Designing an antibody Fv against the exodeoxyribonuclease 7 small subunit

The site on this target, the exodeoxyribonuclease 7 small subunit from a Chloroflexota bacterium, posed a problem of mixed chemistry. Its largely helical surface interleaves acidic, basic and hydrophobic side chains, so a binder has to cover nonpolar patches without leaving the neighboring charges unsatisfied. Nothing was measured in a lab: every structure and outcome here was computed.

Target: MSEALTFEDALAQLEKIVERLQQSDVPLEEAVALYKRGTELARHSETLLSNAELQVQQLTSAVQETFAQYSIAETEEDEAD

Starting Fv: VH: QVQLQESGPGLVAPSQSLSITCTVSGFSLTDYAVNWVRQPPGKGLEWLGMIDYDGDTYYNSALKSRLSISKDNSKSQVFLKMNSLHTDDTARYYCARRNDSFLDYWGQGTTVTVSS VL: DIVLTQSPASLSASVGETVTITCRASGNNIIYSAWYQQKQGKSPQLLVYYVSLLADGVPSRFSGSGSGTQYSLKINSLQPDDFGSYYCQHYYDDIITFGGGTKLEIK

Backbone model:
Amino acid sequence: MSEALTFEDALAQLEKIVERLQQSDVPLEEAVALYKRGTELARHSETLLSNAELQVQQLTSAVQETFAQYSIAETEEDEAD
Amino acid sequence: QVQLQESGPGLVAPSQSLSITCTVSGFSLTDYAVNWVRQPPGKGLEWLGMIDYDGDTYYNSALKSRLSISKDNSKSQVFLKMNSLHTDDTARYYCARRNDSFLDYWGQGTTVTVSS
Amino acid sequence: DIVLTQSPASLSASVGETVTITCRASGNNIIYSAWYQQKQGKSPQLLVYYVSLLADGVPSRFSGSGSGTQYSLKINSLQPDDFGSYYCQHYYDDIITFGGGTKLEIK
Repeated sequence: MSEALTFEDALAQLEKIVERLQQSDVPLEEAVALYKRGTELARHSETLLSNAELQVQQLTSAVQETFAQYSIAETEEDEAD
Repeated sequence: QVQLQESGPGLVAPSQSLSITCTVSGFSLTDYAVNWVRQPPGKGLEWLGMIDYDGDTYYNSALKSRLSISKDNSKSQVFLKMNSLHTDDTARYYCARRNDSFLDYWGQGTTVTVSS
Repeated sequence: DIVLTQSPASLSASVGETVTITCRASGNNIIYSAWYQQKQGKSPQLLVYYVSLLADGVPSRFSGSGSGTQYSLKINSLQPDDFGSYYCQHYYDDIITFGGGTKLEIK
């Protein structure tokens, strides 16, 4: 079963898993389980980053549209003068 | 900072109901499940149940008929209700944040005594 | 239902000694197992998760290990602050089961 994880928690857990896997005394059964969990955490982190990137793109587009409207209005005012 | 704090009635009569509130801060109940654990005086830990981030509930099978867990995400509160109390239900009651398979943060607990 | 047997129930040892606490699950899936420390009058605190990973702030003299149905908590070079109770945890399908506990007394 999986729980919702914040990006910070997922990354912290992933770092711990990688650190453990780099040790020379990891039994194969533990290594396989840690690899599986690490893969899940990495995919979860990618999903969170992808959603954040989408939100930034949407905000950036709205800001650009607003500034474009301001720039068009300013240009029309200058031409009238 | 992650914190959990339990608030309960202290003393309750047998056959009555117990209600405990867990107030959380530093995380959202839409991101983490919260578990309930109790500890009778001088004894070990007993898992009672969980409410997950989606609101699904899971209970200790031995106690399921008497337990109800609910939450209010907007108030950052989780509620434990236990019906038909016995003196055996005297314990310190904890709420704890569930992180995947383990409980990474615990409240300080609240003592409930069931006595005439 | 999973039965989780923790041993010993109590243990006395001197500062500087090494001790081991053991849990055996009735099933084979121990990979998500955890250990908790509870000092007198305090809440439990996570020590080890995923069998062998140390929680933040836990000294490296604590270590977890396990395979099959058995897992252990080892405490090297005991310190006075280590006395208290220790609980193992088994996890299966969203259900948590705790071991019976081990009371560690430092001589």

Numbering runs sequentially along each chain, not by an antibody scheme. The starting Fv, which could not be placed reliably on the target, served as the first lead.

Round 1. Under light-chain Ser52→Tyr, predicted affinity moved sharply upward. With serine at this CDR-L2 position there had been no dependable binding geometry, whereas tyrosine lay against the target's Glu30, Ala33 and Leu34. Its broad ring probably covered a patch that serine was too small to reach. This became the current lead.

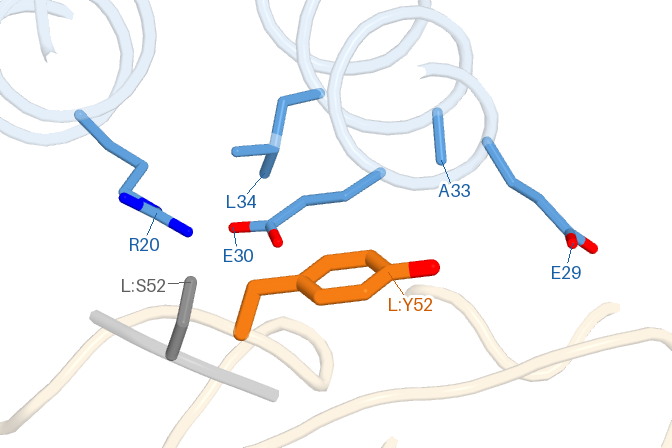
Light-chain Ser52→Tyr near the target's Glu30, Ala33 and Leu34, with the old side chain gray, the new one orange and target residues blue. Here and below, any dashes link polar atoms that lie close in one sampled model; the text goes by what most predictions agree on, which may be fewer bonds.

Round 2. In the predictions, heavy-chain Asp100→Ser appeared to compromise binding severely. The CDR-H3 aspartate had formed a salt bridge with the target's Arg37 and rested against its Leu5, while the variant had no reliable placement. Losing the negative charge plausibly contributed, and aspartate was kept.

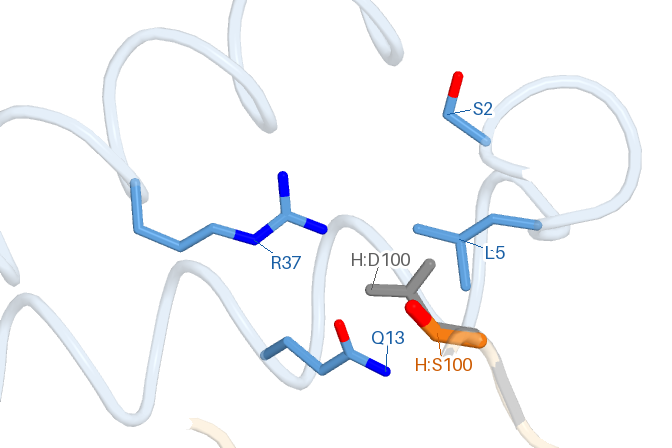
Heavy-chain Asp100→Ser laid onto the earlier pose, with the target's Leu5 and Arg37.

Round 3. With heavy-chain Asp100→Glu adopted, the target was expected to be held far more weakly. Glutamate kept the charge that had paired with the target's Arg37, yet no convincing complex emerged. Charge alone seemed insufficient: an extra methylene may have misplaced the carboxylate or disturbed the loop. The current lead stood.

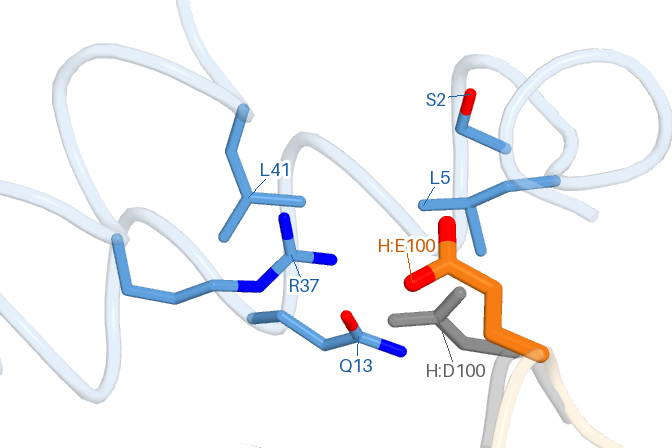
Heavy-chain Asp100→Glu laid onto the earlier pose, with the target's Leu5, Arg37 and Leu41.

Round 4. Under heavy-chain Leu103→Met + light-chain Tyr52→Ser, modelled affinity fell steeply, and the binding geometry became uncertain. Leu103, in CDR-H3, had made no consistent contact, while Tyr52 had covered the target's Glu30, Ala33 and Leu34. Undoing round 1 was the likelier cause, although the methionine was never tested alone. Neither mutation was kept.

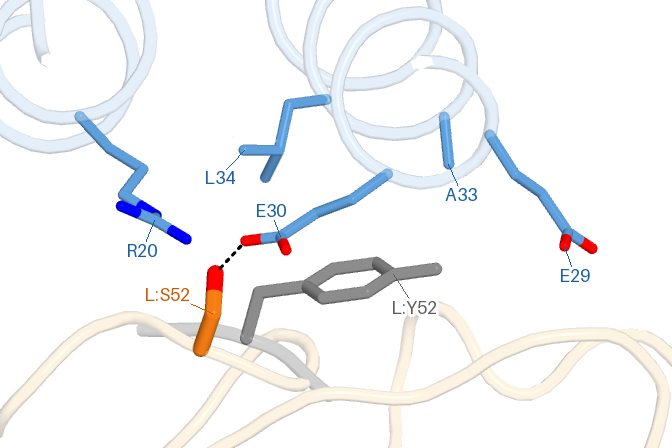
Light-chain Tyr52→Ser near the target's Glu30, Ala33 and Leu34.

Round 5. By the computation, heavy-chain Tyr53→His appeared to boost binding. Both the old and new CDR-H2 rings sat against the target's Ala4, so the contacts did not explain the gain. Histidine joined the current lead.

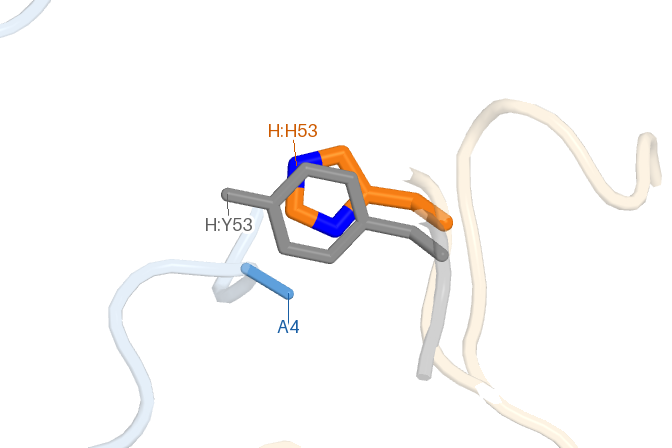
Heavy-chain Tyr53→His beside the target's Ala4.

Round 6. With light-chain Tyr52→Arg + light-chain Asp94→His in place, the predicted hold on the target was much weaker. Asp94, in CDR-L3, had only grazed the target's Ser2, whereas Tyr52 had covered its Glu30, Ala33 and Leu34. Arginine might in principle pair with that glutamate, but no reliable complex formed. Losing the ring was a plausible cause, though the mutations were not separated, and both were dropped.

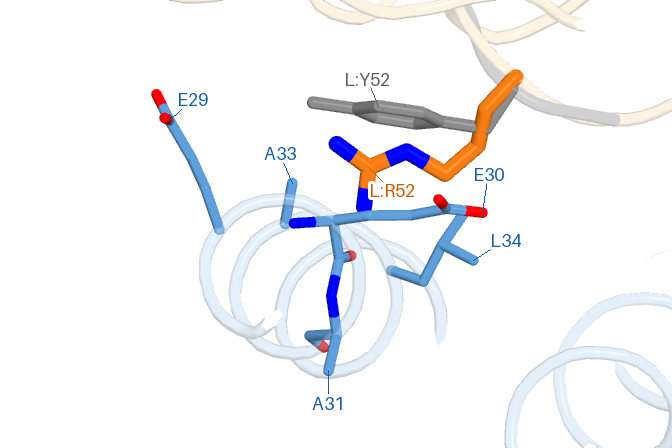
Light-chain Tyr52→Arg laid onto the earlier pose, with the target's Glu30, Ala33 and Leu34.

Round 7. Under light-chain Tyr32→His + light-chain Tyr52→Lys, computed affinity dropped heavily, leaving no trustworthy placement. Tyr32, in CDR-L1, had hydrogen-bonded to the target's Glu40 and Met1 backbone, and leaned on its Met1 and Arg37. Histidine has a shorter reach, and lysine lacks the flat face that Tyr52 had offered the target's Ala33 and Leu34. Either could have been responsible, and both tyrosines stayed.

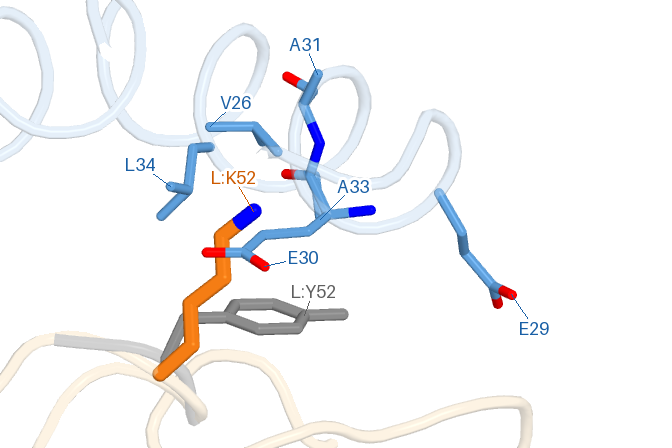
Light-chain Tyr52→Lys laid onto the earlier pose, with the target's Glu29, Glu30, Ala33 and Leu34.

Round 8. In the model, light-chain Ile31→Phe + light-chain Leu53→Ile appeared to strengthen binding. In CDR-L1, Phe31 kept isoleucine's contacts with the target's Ala33 and Arg37 and also reached its Leu34. In CDR-L2, Ile53 retained the target's Arg20 and Leu34 and added its Lys16 and Ile17. Elsewhere, light-chain Tyr32 gained a hydrogen bond to the target's Arg37, and light-chain Tyr49 and Tyr50 settled against the target's Gln13 and Ile17, respectively. Heavy-chain Asp100 lost touch with the target's Met1, Ser2 and Leu5. Broader light-chain packing apparently outweighed that loss, but neither mutation could be credited alone. Both entered the current lead.

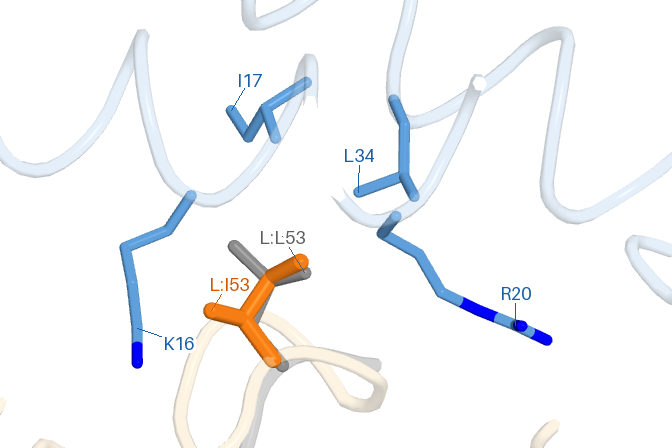
Light-chain Leu53→Ile among the target's Lys16, Ile17, Arg20 and Leu34.

Round 9. With heavy-chain Asn99→Leu adopted, the target was predicted to be held about equally tightly. This CDR-H3 position still touched the target's Asp9 but lost its hydrogen bond to the target's Gln13. That glutamine also lost its contact with heavy-chain Phe102 and its hydrogen bond to light-chain Tyr50, bonding to light-chain Tyr49 instead. Heavy-chain Tyr32 left the target's Thr6, while the backbone of heavy-chain Ala33 bonded to the target's Glu3. These exchanges seemed to cancel, and asparagine stayed.

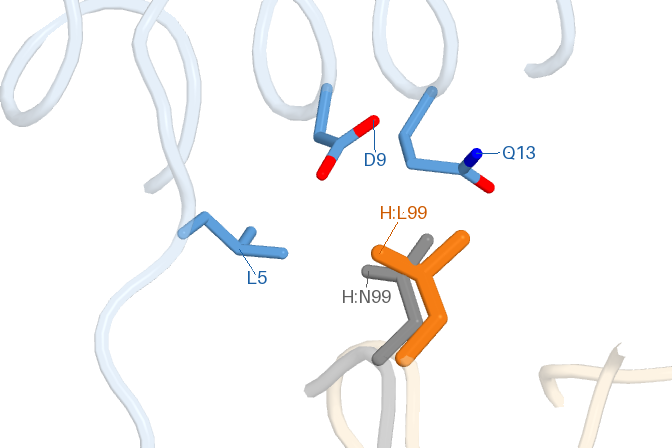
Heavy-chain Asn99→Leu near the target's Leu5, Asp9 and Gln13.

Round 10. Under light-chain Phe31→Val + light-chain Tyr32→Pro, predicted affinity moved far downward. Valine kept none of phenylalanine's steady contacts with the target's Ala33, Leu34 and Arg37. Proline only brushed that arginine, which Tyr32 had both hydrogen-bonded and lain against, and light-chain Tyr50 lost its bond to it too. New contacts from heavy-chain Asp100 to the target's Ser2 backbone and from light-chain Tyr52 to the target's Ala33 apparently could not replace the rings. The pair was discarded.

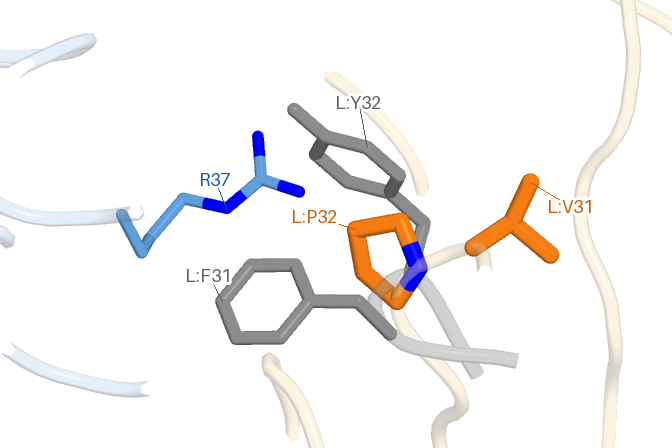
Light-chain Phe31→Val + light-chain Tyr32→Pro near the target's Arg37, with the old binder laid onto the new pose.

Round 11. By the computation, light-chain Tyr50→Glu appeared to damage binding badly. This CDR-L2 tyrosine had hydrogen-bonded to the target's Gln13 and Arg37 while nestling against both and against its Ile17. Glutamate gave no dependable complex, suggesting that a charge complementary to the arginine was no substitute for the ring. Tyrosine was retained.

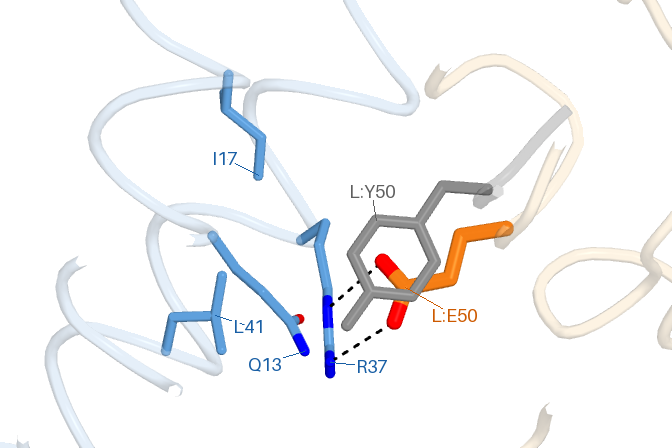
Light-chain Tyr50→Glu near the target's Gln13, Ile17 and Arg37.

Round 12. With light-chain Tyr52→Met in place, the target was expected to be held more weakly. Methionine preserved the contacts with the target's Glu30 and Leu34 and added its Arg20. The backbone of light-chain Gly66 gained a hydrogen bond to the target's Glu30, while light-chain Ser67 went from hydrogen-bonding the target's Glu29 to simply touching it. A flexible hydrophobic chain seemed only a partial stand-in for a rigid ring, and the current lead was unchanged.

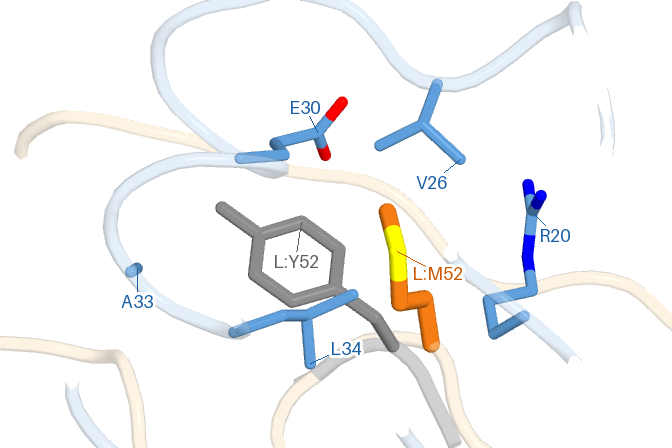
Light-chain Tyr52→Met near the target's Arg20, Glu30 and Leu34.

Round 13. Under light-chain Tyr50→Gln, modelled affinity fell sharply. Glutamine still hydrogen-bonded to the target's Gln13 and touched its Arg37, but lost the bond to that arginine and the packing against the target's Gln13 and Ile17. Heavy-chain Asn99 and Phe102 also lost their contacts with that target glutamine. The tyrosine had probably helped organize this area for both chains, and it stayed.

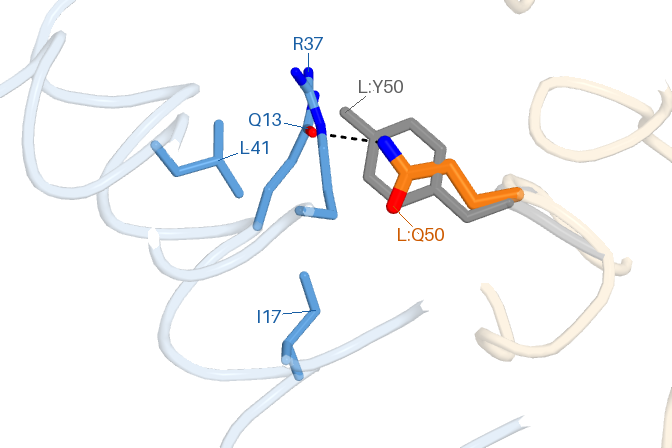
Light-chain Tyr50→Gln near the target's Gln13, Ile17 and Arg37.

Round 14. In the predictions, light-chain Tyr50→Pro appeared to undermine binding greatly. Proline offered neither a hydroxyl for the target's Gln13 and Arg37 nor an aromatic face for its Ile17, and it may also have distorted the loop. The variant could not be placed reliably and was set aside.

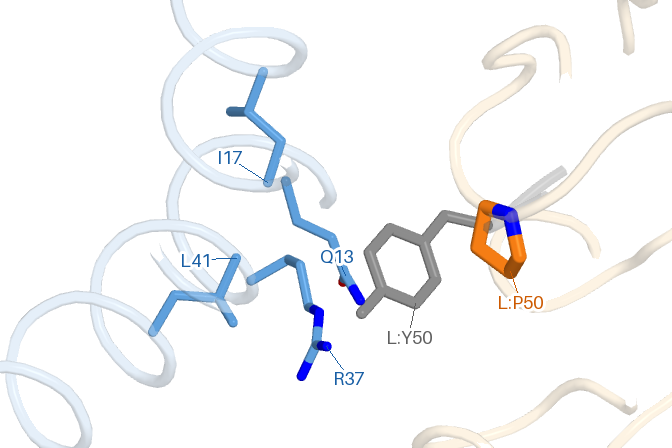
Light-chain Tyr50→Pro near the target's Gln13, Ile17 and Arg37.

Round 15. With heavy-chain Asp100→Pro adopted, the computed hold on the target was far weaker. Aspartate's remaining contact had been its salt bridge with the target's Arg37, and proline yielded no convincing complex. Together with serine and glutamate, this suggested a need for both the charge and the geometry of aspartate, which was kept.

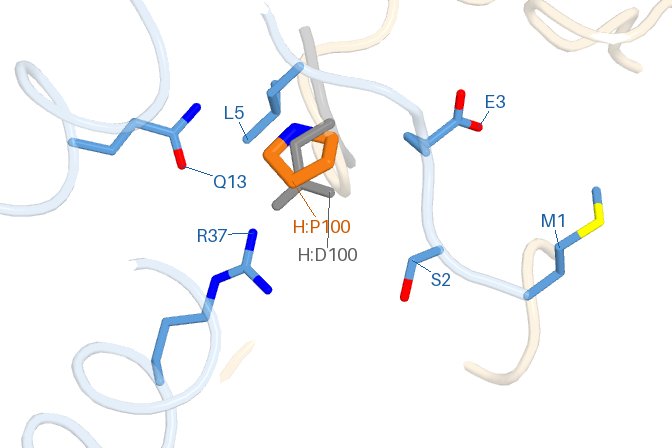
Heavy-chain Asp100→Pro laid onto the earlier pose, with the target's Leu5, Gln13 and Arg37.

Round 16. Under light-chain Tyr52→Asn, predicted affinity dropped steeply. Tyrosine's contacts with the target's Glu30 and Leu34 gave way to an uncertain placement. Like serine, asparagine was probably too small and polar for this patch, so the current lead stood.

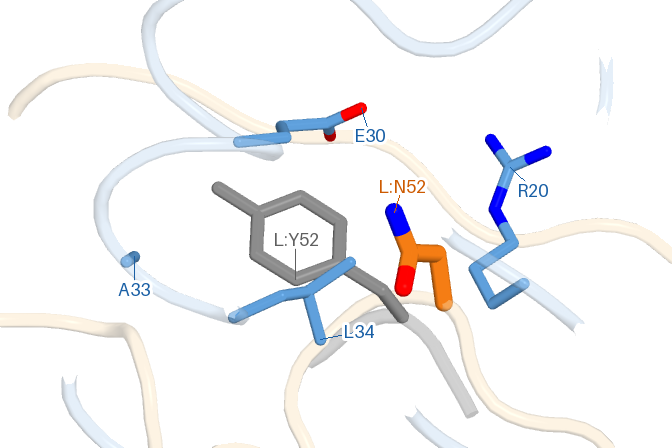
Light-chain Tyr52→Asn laid onto the earlier pose, with the target's Glu30, Ala33 and Leu34.

The best design overall was the round 8 lead, carrying heavy-chain Tyr53→His + light-chain Ile31→Phe + light-chain Ser52→Tyr + light-chain Leu53→Ile. It was predicted to bind far better than the start, though its modelled interface was only moderately confident.

Final Fv: VH: QVQLQESGPGLVAPSQSLSITCTVSGFSLTDYAVNWVRQPPGKGLEWLGMIDHDGDTYYNSALKSRLSISKDNSKSQVFLKMNSLHTDDTARYYCARRNDSFLDYWGQGTTVTVSS VL: DIVLTQSPASLSASVGETVTITCRASGNNIFYSAWYQQKQGKSPQLLVYYVYILADGVPSRFSGSGSGTQYSLKINSLQPDDFGSYYCQHYYDDIITFGGGTKLEIK

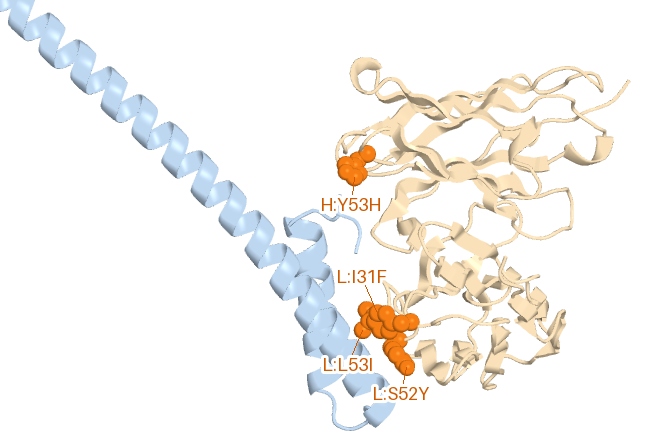
The whole final complex, with the target pale blue, the binder pale orange and side chains that differ from the start as orange spheres.

For this target, the predictions favored aromatic cover around a well-attended arginine. The target's Arg37 was met by a short acidic side chain, heavy-chain Asp100, and by light-chain Phe31, Tyr32 and Tyr50, the last of which also reached the target's Gln13 and Ile17. The patch around the target's Leu34 favored tyrosine at light-chain 52, flanked by the jointly introduced Phe31 and Ile53. Histidine was preferred to tyrosine at heavy-chain 53, while heavy-chain 99 accepted asparagine or leucine. Light-chain Asp56 paired with the target's Lys16, and heavy-chain Tyr32 bonded to the target's Asp9, though neither was varied.

The predictions argued against lengthening or neutralizing heavy-chain Asp100, shrinking light-chain Phe31 and Tyr32 together, or replacing light-chain Tyr50 or Tyr52 with non-aromatic side chains. No variant that traded either of those tyrosines for a charge came out ahead, even with an opposite charge nearby on the target.